Nanobody design against a DUF1877 domain-containing protein

The target is a DUF1877 domain-containing protein from Bacillales.

Target sequence: MGMIACYMSLTDEIADQIAGLGTLEEVIEQIEDLSVRDLCPLYEMDKLWDGLHYLLTGNPASEPIENHPLSEAIVGVHDLFAEDGGFISAIGCDELGKIITELKQVDRQALKNQFSIASFQKAKIYPNIWEESKREELATELLRELEGLLRFYEESEQAHRDVLISIY

Starting nanobody, numbered sequentially like the target: EVQLVESGGGLVQPGGSLRLSCAASGYTSRIFRFGWYRQAPGKGREFVAAITYRGSTYYADSVKGRFTISRDNSKNTVYLQMNSLRAEDTAVYYCAAKLSGFNSVDYWGQGTQVTVSS

Structure prediction before any mutation:
Amino acid sequence: MGMIACYMSLTDEIADQIAGLGTLEEVIEQIEDLSVRDLCPLYEMDKLWDGLHYLLTGNPASEPIENHPLSEAIVGVHDLFAEDGGFISAIGCDELGKIITELKQVDRQALKNQFSIASFQKAKIYPNIWEESKREELATELLRELEGLLRFYEESEQAHRDVLISIY
Amino acid sequence: EVQLVESGGGLVQPGGSLRLSCAASGYTSRIFRFGWYRQAPGKGREFVAAITYRGSTYYADSVKGRFTISRDNSKNTVYLQMNSLRAEDTAVYYCAAKLSGFNSVDYWGQGTQVTVSS
């Protein structure tokens, strides 16, 4: 199965509902319910979150960079459960603008040129898929996730919605 | 492009069972969520059941306990086991899919007819 990153665009009602939950388990149950009932717009990044974070920032997602919009784009601004086995975080709708601006300014060709299988392997980037024979395919997939996430954030900002991020 | 093909519909007596299948082909990115919907003559399309890649399921109240949704991720196929069928279950059943990535649009199959009649 593996750890999957999911980005959810929340109405005020659903955001308030989630804010009233007290445990990681309760929030995960709500995320699963929202997903299967199709109650929120969502972006499902699958397993490429660590690779994209590393490509954008030079750090694995387990080492987020504070006040860094490209790190925050992947792992969020507000960590809701700092000590748990899962990872839940949030971005307020008023915080999306800076993140969107920085994502738009990323030089895609420079990222593609910077992409190094050897570097990813040395850093032990999740998941264990980084092989030189797949370099071009993996670079293409990472850039596709960047563009998909950017579109998702633009739509969430336009709708004035907070974003909930989960990796589990 | 993803293409969804439903199968397994037919004529069955009340109390009987049917198993529907829906196979996805074409663009084979991971399917995040499968859903089953149905449309009876003269009515709007209504939700029946859904399942996510992780296996979470959700059912309409009218089918809980009688219908079971399942999926085979290796085949990109979703199933609907329909037991204790009633005349009110008569409808065209449609499969829907959402892919991984940013996807606000469902892909739909063409439907399979289920008729419950004595």

All structures here are computed, and the effects on binding are estimates that have not been tested experimentally.

For the Gly101Val mutant, the predicted binding affinity declines steeply from that of the starting design. Gly101, in the binder's CDR3, forms a backbone-to-backbone hydrogen bond with target Glu44, whereas the valine version cannot be placed reliably on the target. Glycine allows close approach and unusual backbone angles, and a branched side chain probably interferes with one or both.

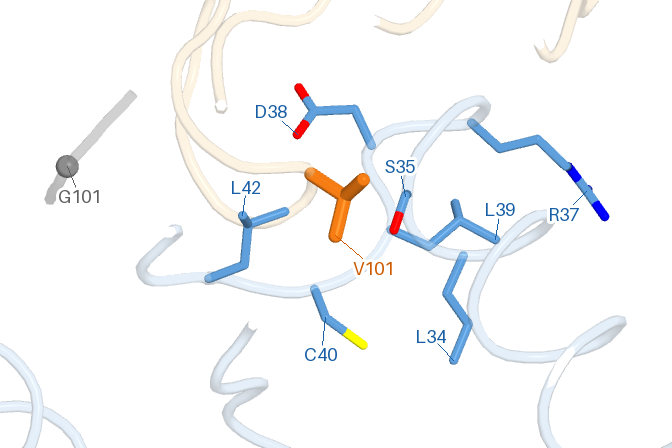
Gly101Val overlaid on the earlier design's pose near target Leu34, Ser35, Asp38 and Leu42, with the old side chain gray, the new one orange and target residues blue. The close-ups each come from a single predicted structure, whose polar contacts are dashed; the text follows the consensus of the predictions, so the two can differ.

Tyr27Asp is predicted to be strongly unfavorable for binding the target. Tyr27, in CDR1, only grazes target Arg144, yet the mutant has no dependable binding pose. So faint a contact does not explain the result. One possibility is that added negative charge is unwelcome against a target rich in acidic residues.

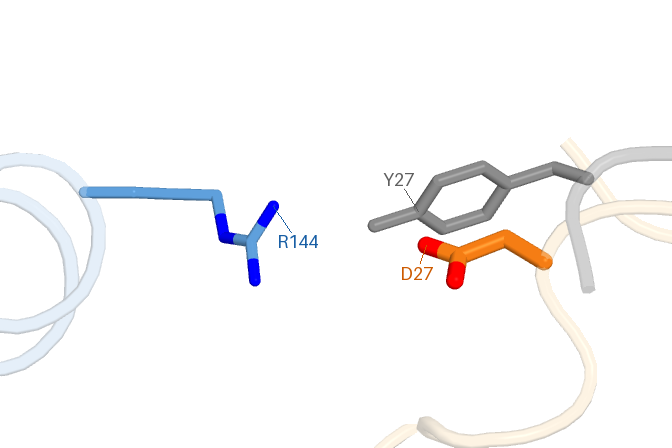
Tyr27Asp overlaid on the earlier design's pose, with target Arg144.

Arg54Tyr on the binder sends predicted binding far below the best design so far, which is still the starting one. In CDR2, Arg54 hydrogen-bonds to the backbone of target Gly2 and Tyr168 and rests against Ile4 and Tyr168, where the ends of the target chain meet. With tyrosine, no clear arrangement of the complex emerges. A rigid ring probably cannot reproduce the reach and hydrogen bonding of arginine.

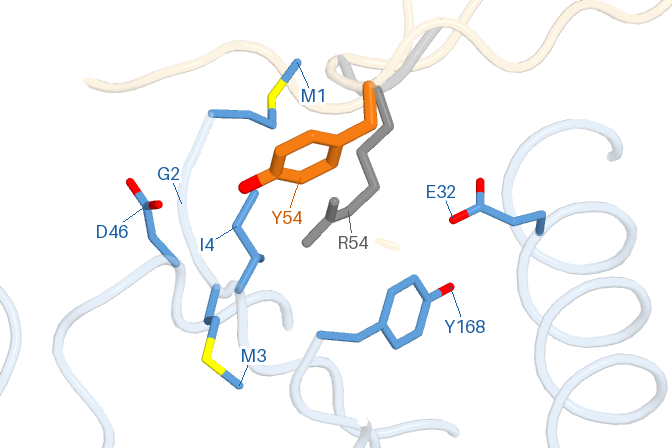
Arg54Tyr overlaid on the earlier design's pose, with target Gly2, Ile4 and Tyr168 among the residues shown.

With Phe32Tyr in place, predicted binding rises, and this mutant becomes the best design so far. Phe32, in CDR1, lies against target Leu42 and Glu44, and tyrosine keeps the same partners, so the contacts alone do not account for the gain. A ring with a hydroxyl tip may suit a patch that mixes hydrophobic and charged groups.

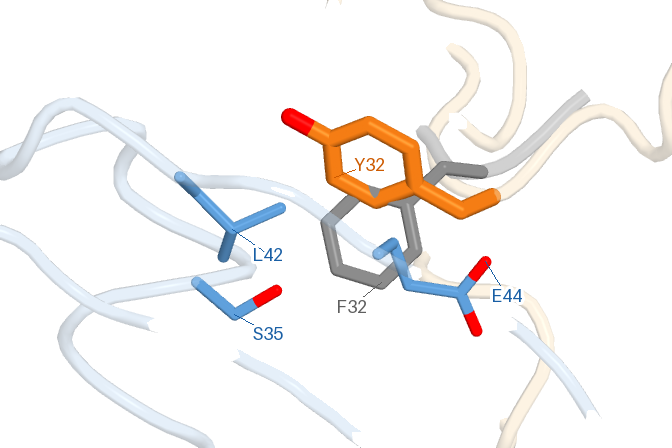
Phe32Tyr with target Ser35, Leu42 and Glu44.

The binder with Tyr53Arg added is predicted to outbind the best design so far. Tyr53, in CDR2, leans on target Met1. Arginine keeps that contact, extends it to Ile4 and forms salt bridges with Glu44 and Asp46. Its long aliphatic stem and charged tip appear well matched to a site with hydrophobic and acidic residues side by side.

The surrounding contacts shift too. Binder Arg30 gives up Glu44 and Asp46 and pairs with target Glu145 instead, binder Tyr32 gains a hydrogen bond to target Asp38, and binder Arg33 settles against target Val36. Binder Ser100 loses a hydrogen bond to Glu44. The gain may reflect this whole rearrangement, and Phe32Tyr+Tyr53Arg is carried forward as the best design so far.

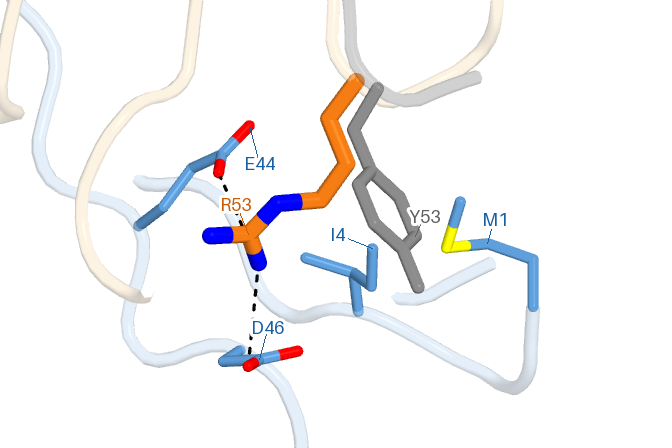
Tyr53Arg with target Met1, Ile4, Glu44 and Asp46.

Relative to the best design so far, Ser100Glu is expected to bind worse. Ser100, in CDR3, fits against target Leu42, Tyr43 and Glu44 and hydrogen-bonds to the Glu44 backbone. Glutamate keeps that bond but no longer nestles against Glu44. Elsewhere, binder Arg53 loses its salt bridge to target Asp46, binder Asn103 loses its hydrogen bond to target Glu155, and binder Arg54 shifts its bond from the backbone of target Tyr168 to the side chain. A larger, negative residue beside Glu44 probably unsettles these neighbors. Serine stays.

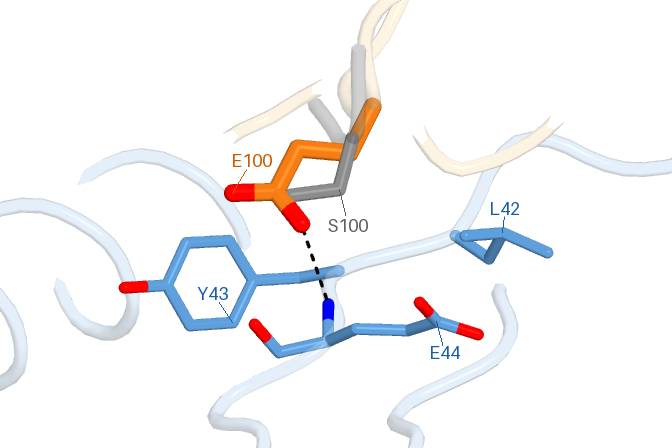
Ser100Glu with target Leu42, Tyr43 and Glu44.

For the Tyr32Trp mutant, the predicted affinity holds about steady. Tyr32 hydrogen-bonds to target Asp38 and sits on Leu42. Tryptophan gives up the bond but spreads across Ser35, Leu42 and Glu44. Binder Arg53 also moves against target Glu44, while binder Arg54 trades its bond to the Tyr168 backbone for one to the Ser166 backbone and a salt bridge with Glu32. The gains and losses seem to cancel, and tyrosine is retained.

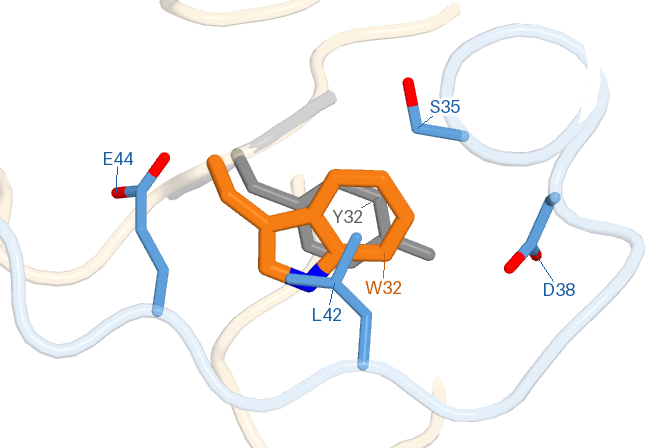
Tyr32Trp with target Ser35, Asp38, Leu42 and Glu44.

Arg54Tyr, now made on the Phe32Tyr+Tyr53Arg background, is predicted to be highly unfavorable. Here Arg54 hydrogen-bonds to the backbone of target Ile4 and Tyr168 and lies along Tyr168. The tyrosine mutant again lacks a trustworthy pose, which suggests that the new arginine at position 53 cannot stand in for its neighbor.

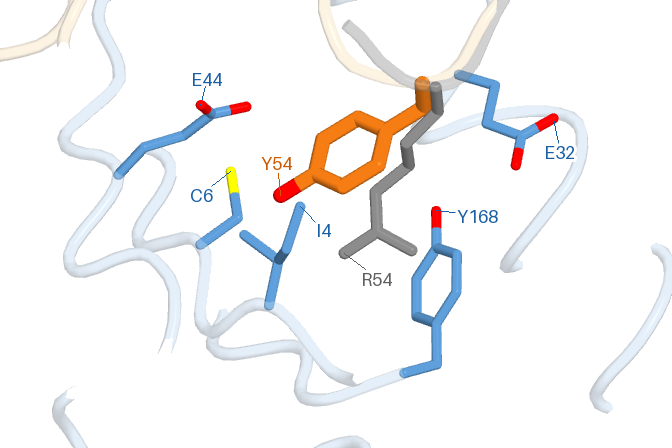
Arg54Tyr overlaid on the earlier design's pose, with target Ile4, Glu32, Glu44 and Tyr168.

Arg54Glu on the binder brings predicted binding sharply down against the best design so far, and the complex becomes too uncertain to read contacts from. Glutamate cannot donate the hydrogen bonds that arginine offers to the backbone of target Ile4 and Tyr168. It also brings negative charge near target Glu32 and Glu44. Repulsion may contribute, but since neutral tyrosine fares badly too, the loss of arginine itself is the likelier common cause.

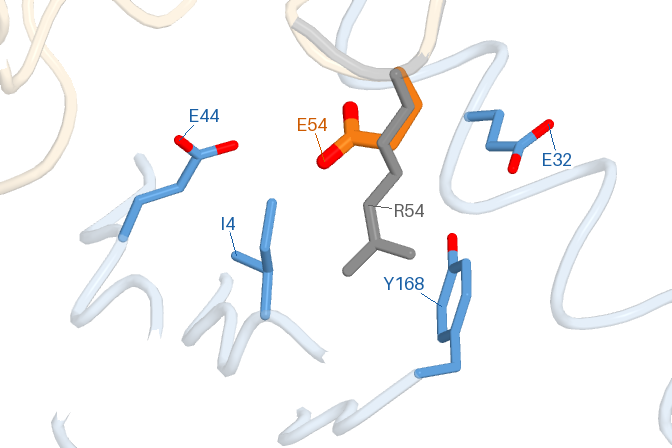
Arg54Glu overlaid on the earlier design's pose, with target Ile4, Glu32, Glu44 and Tyr168.

With Tyr32Lys in place, predicted binding falls a long way. The substitution removes the ring that covers target Leu42 and the hydroxyl that bonds to Asp38, and the binder finds no convincing position. Lysine might seem a natural partner for the nearby acids, but phenylalanine, tyrosine and tryptophan all sustain the modeled complex. This position appears to need an aromatic surface more than a positive charge.

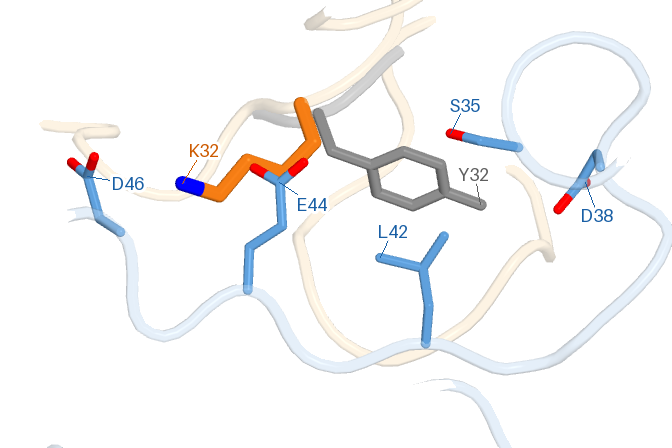
Tyr32Lys overlaid on the earlier design's pose, with target Asp38, Leu42, Glu44 and Asp46.

The binder with Ala50Leu is predicted to underperform the best design so far by a wide margin. Ala50, in CDR2, makes only glancing contact with target Val36, and the leucine mutant yields no reliable complex. Binder Arg33, Thr52, Ser56 and Tyr58 already surround that valine, so there may be no room for a larger side chain, even a hydrophobic one.

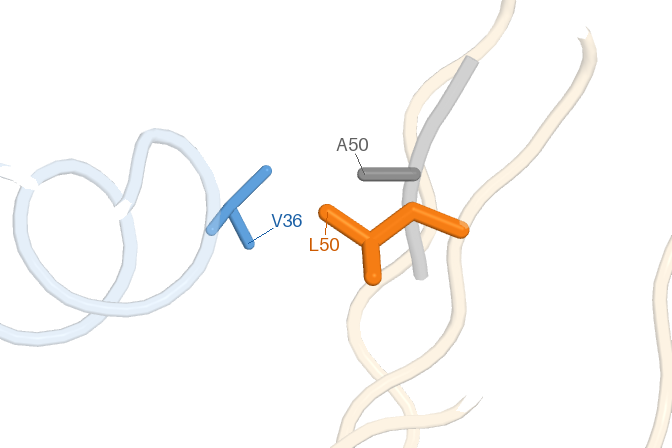
Ala50Leu with target Val36.

Relative to the best design so far, Asn103Leu is expected to bind much worse. Asn103, in CDR3, hydrogen-bonds to Glu155 on a target helix. Leucine is similar in size but has no polar group to offer, and it merely brushes the glutamate. Binder Phe102 also loses contact with target Ser156, and binder Arg33 with target Val36. The asparagine's bond may therefore help hold the loop, and the binder more broadly, in place.

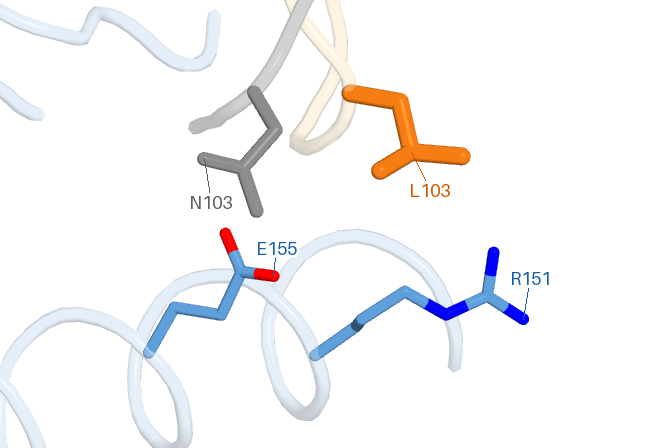
Asn103Leu with target Arg151 and Glu155.

For the Tyr27Trp mutant, the predicted affinity is essentially unchanged. In this background neither tyrosine nor tryptophan keeps a lasting contact with the target, so the larger ring apparently has nothing to grip. Tyr27 remains.

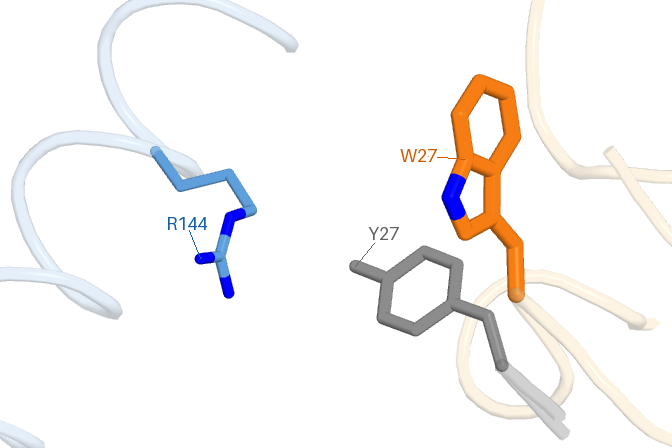
Tyr27Trp with target Arg144.

Thr52Asp is predicted to be very unfavorable for binding. Thr52, in CDR2, sits against Ser35 and Val36 on a target helix, while the aspartate mutant has no well-defined binding mode. The substitution removes a methyl group suited to the valine and puts a carboxylate at a close contact near target Glu32. Poorer packing and the cost of burying a charge could both contribute.

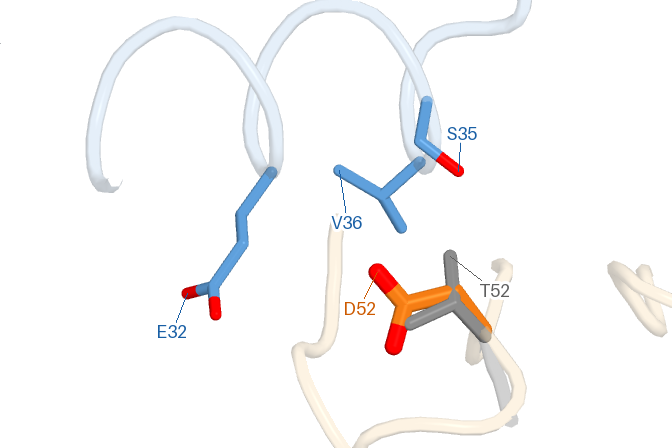
Thr52Asp overlaid on the earlier design's pose, with target Glu32, Ser35 and Val36.

Arg54Leu on the binder leaves predicted binding far below the best design so far, with no credible pose. Leucine could in principle pack against target Tyr168, but its side chain cannot hydrogen-bond to the backbone there or at Ile4. Aromatic, acidic and aliphatic replacements all do poorly, which points to a need for arginine's reach, hydrogen-bond donors or positive charge, without separating them.

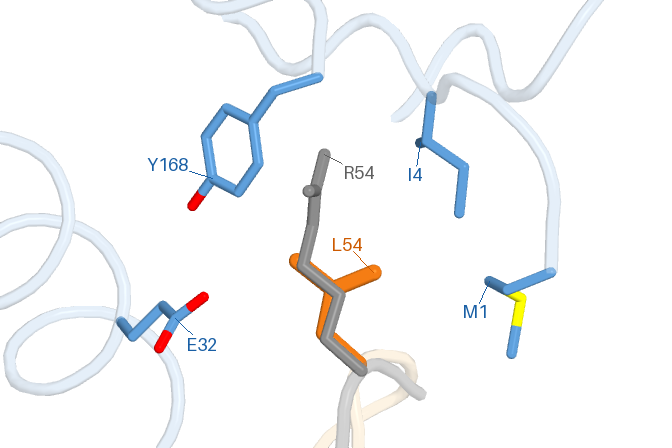
Arg54Leu overlaid on the earlier design's pose, with target Met1, Ile4, Glu32 and Tyr168.

With Tyr27Ala in place, predicted binding stays about level. Neither residue holds a stable contact with the target. Binder Arg54 moves its hydrogen bond from the backbone of target Tyr168 to the side chain, and binder Ser100 loses its bond to the Glu44 backbone, at no evident net cost. Since alanine and tryptophan are both tolerated, the earlier aspartate result more likely reflects charge, or the different background, than loss of the ring. The substitution is not kept.

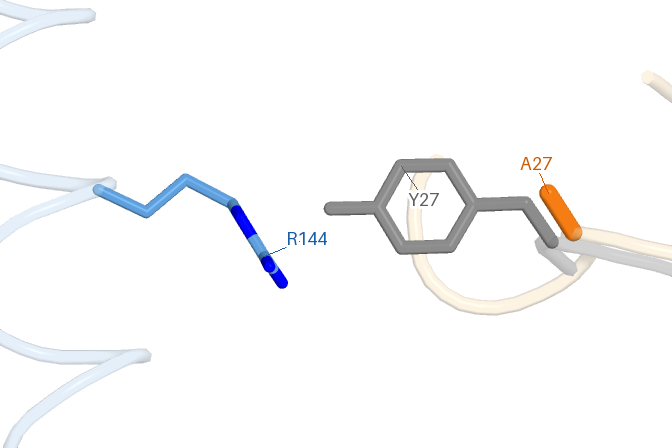
Tyr27Ala with target Arg144.

The best design overall is Phe32Tyr+Tyr53Arg, which is predicted to bind far better than the starting nanobody and has a confidently modeled interface.

Final sequence: EVQLVESGGGLVQPGGSLRLSCAASGYTSRIYRFGWYRQAPGKGREFVAAITRRGSTYYADSVKGRFTISRDNSKNTVYLQMNSLRAEDTAVYYCAAKLSGFNSVDYWGQGTQVTVSS

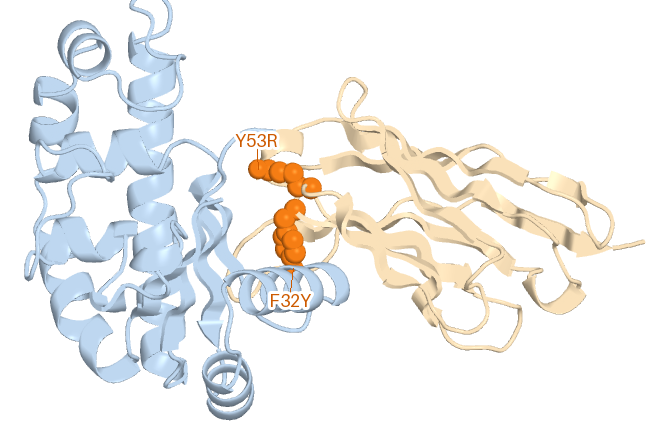
The final complex, with the target pale blue, the binder pale orange and the side chains changed by Phe32Tyr+Tyr53Arg as orange spheres.

The predictions favor a binder that meets this target's acidic residues with well-placed positive charges and hydrogen-bond donors while covering the hydrophobic spots between them. In CDR2, that means arginine at 53 to span target Met1, Ile4, Glu44 and Asp46, and arginine at 54 to hold the backbone of Ile4 and Tyr168. Compact, uncharged Ala50 and Thr52 suit the area around target Val36. In CDR1, position 32 needs an aromatic ring over target Leu42, with tyrosine preferred to phenylalanine and about equal to tryptophan. In CDR3, the models favor a small Ser100 and Gly101 along the target strand from Leu42 to Glu44, and a hydrogen-bonding Asn103 facing Glu155.

Other binder residues support the modeled interface but were not varied. Arg30 and Lys98 pair with target Glu145 and Asp38, Ser56 bonds to target Glu32, and Arg33 and Tyr58 flank target Val36. Phe102 lies among target residues including Pro41, Phe152 and Arg161.

The predictions argue against added acidic residues, which do poorly at binder positions 27, 52, 54 and 100, and against extra bulk at 50 or 101. They also disfavor replacing Arg54, putting leucine at 103, or trading the ring at 32 for lysine. Position 27 accepts both a small and a large neutral side chain, but gains nothing from either.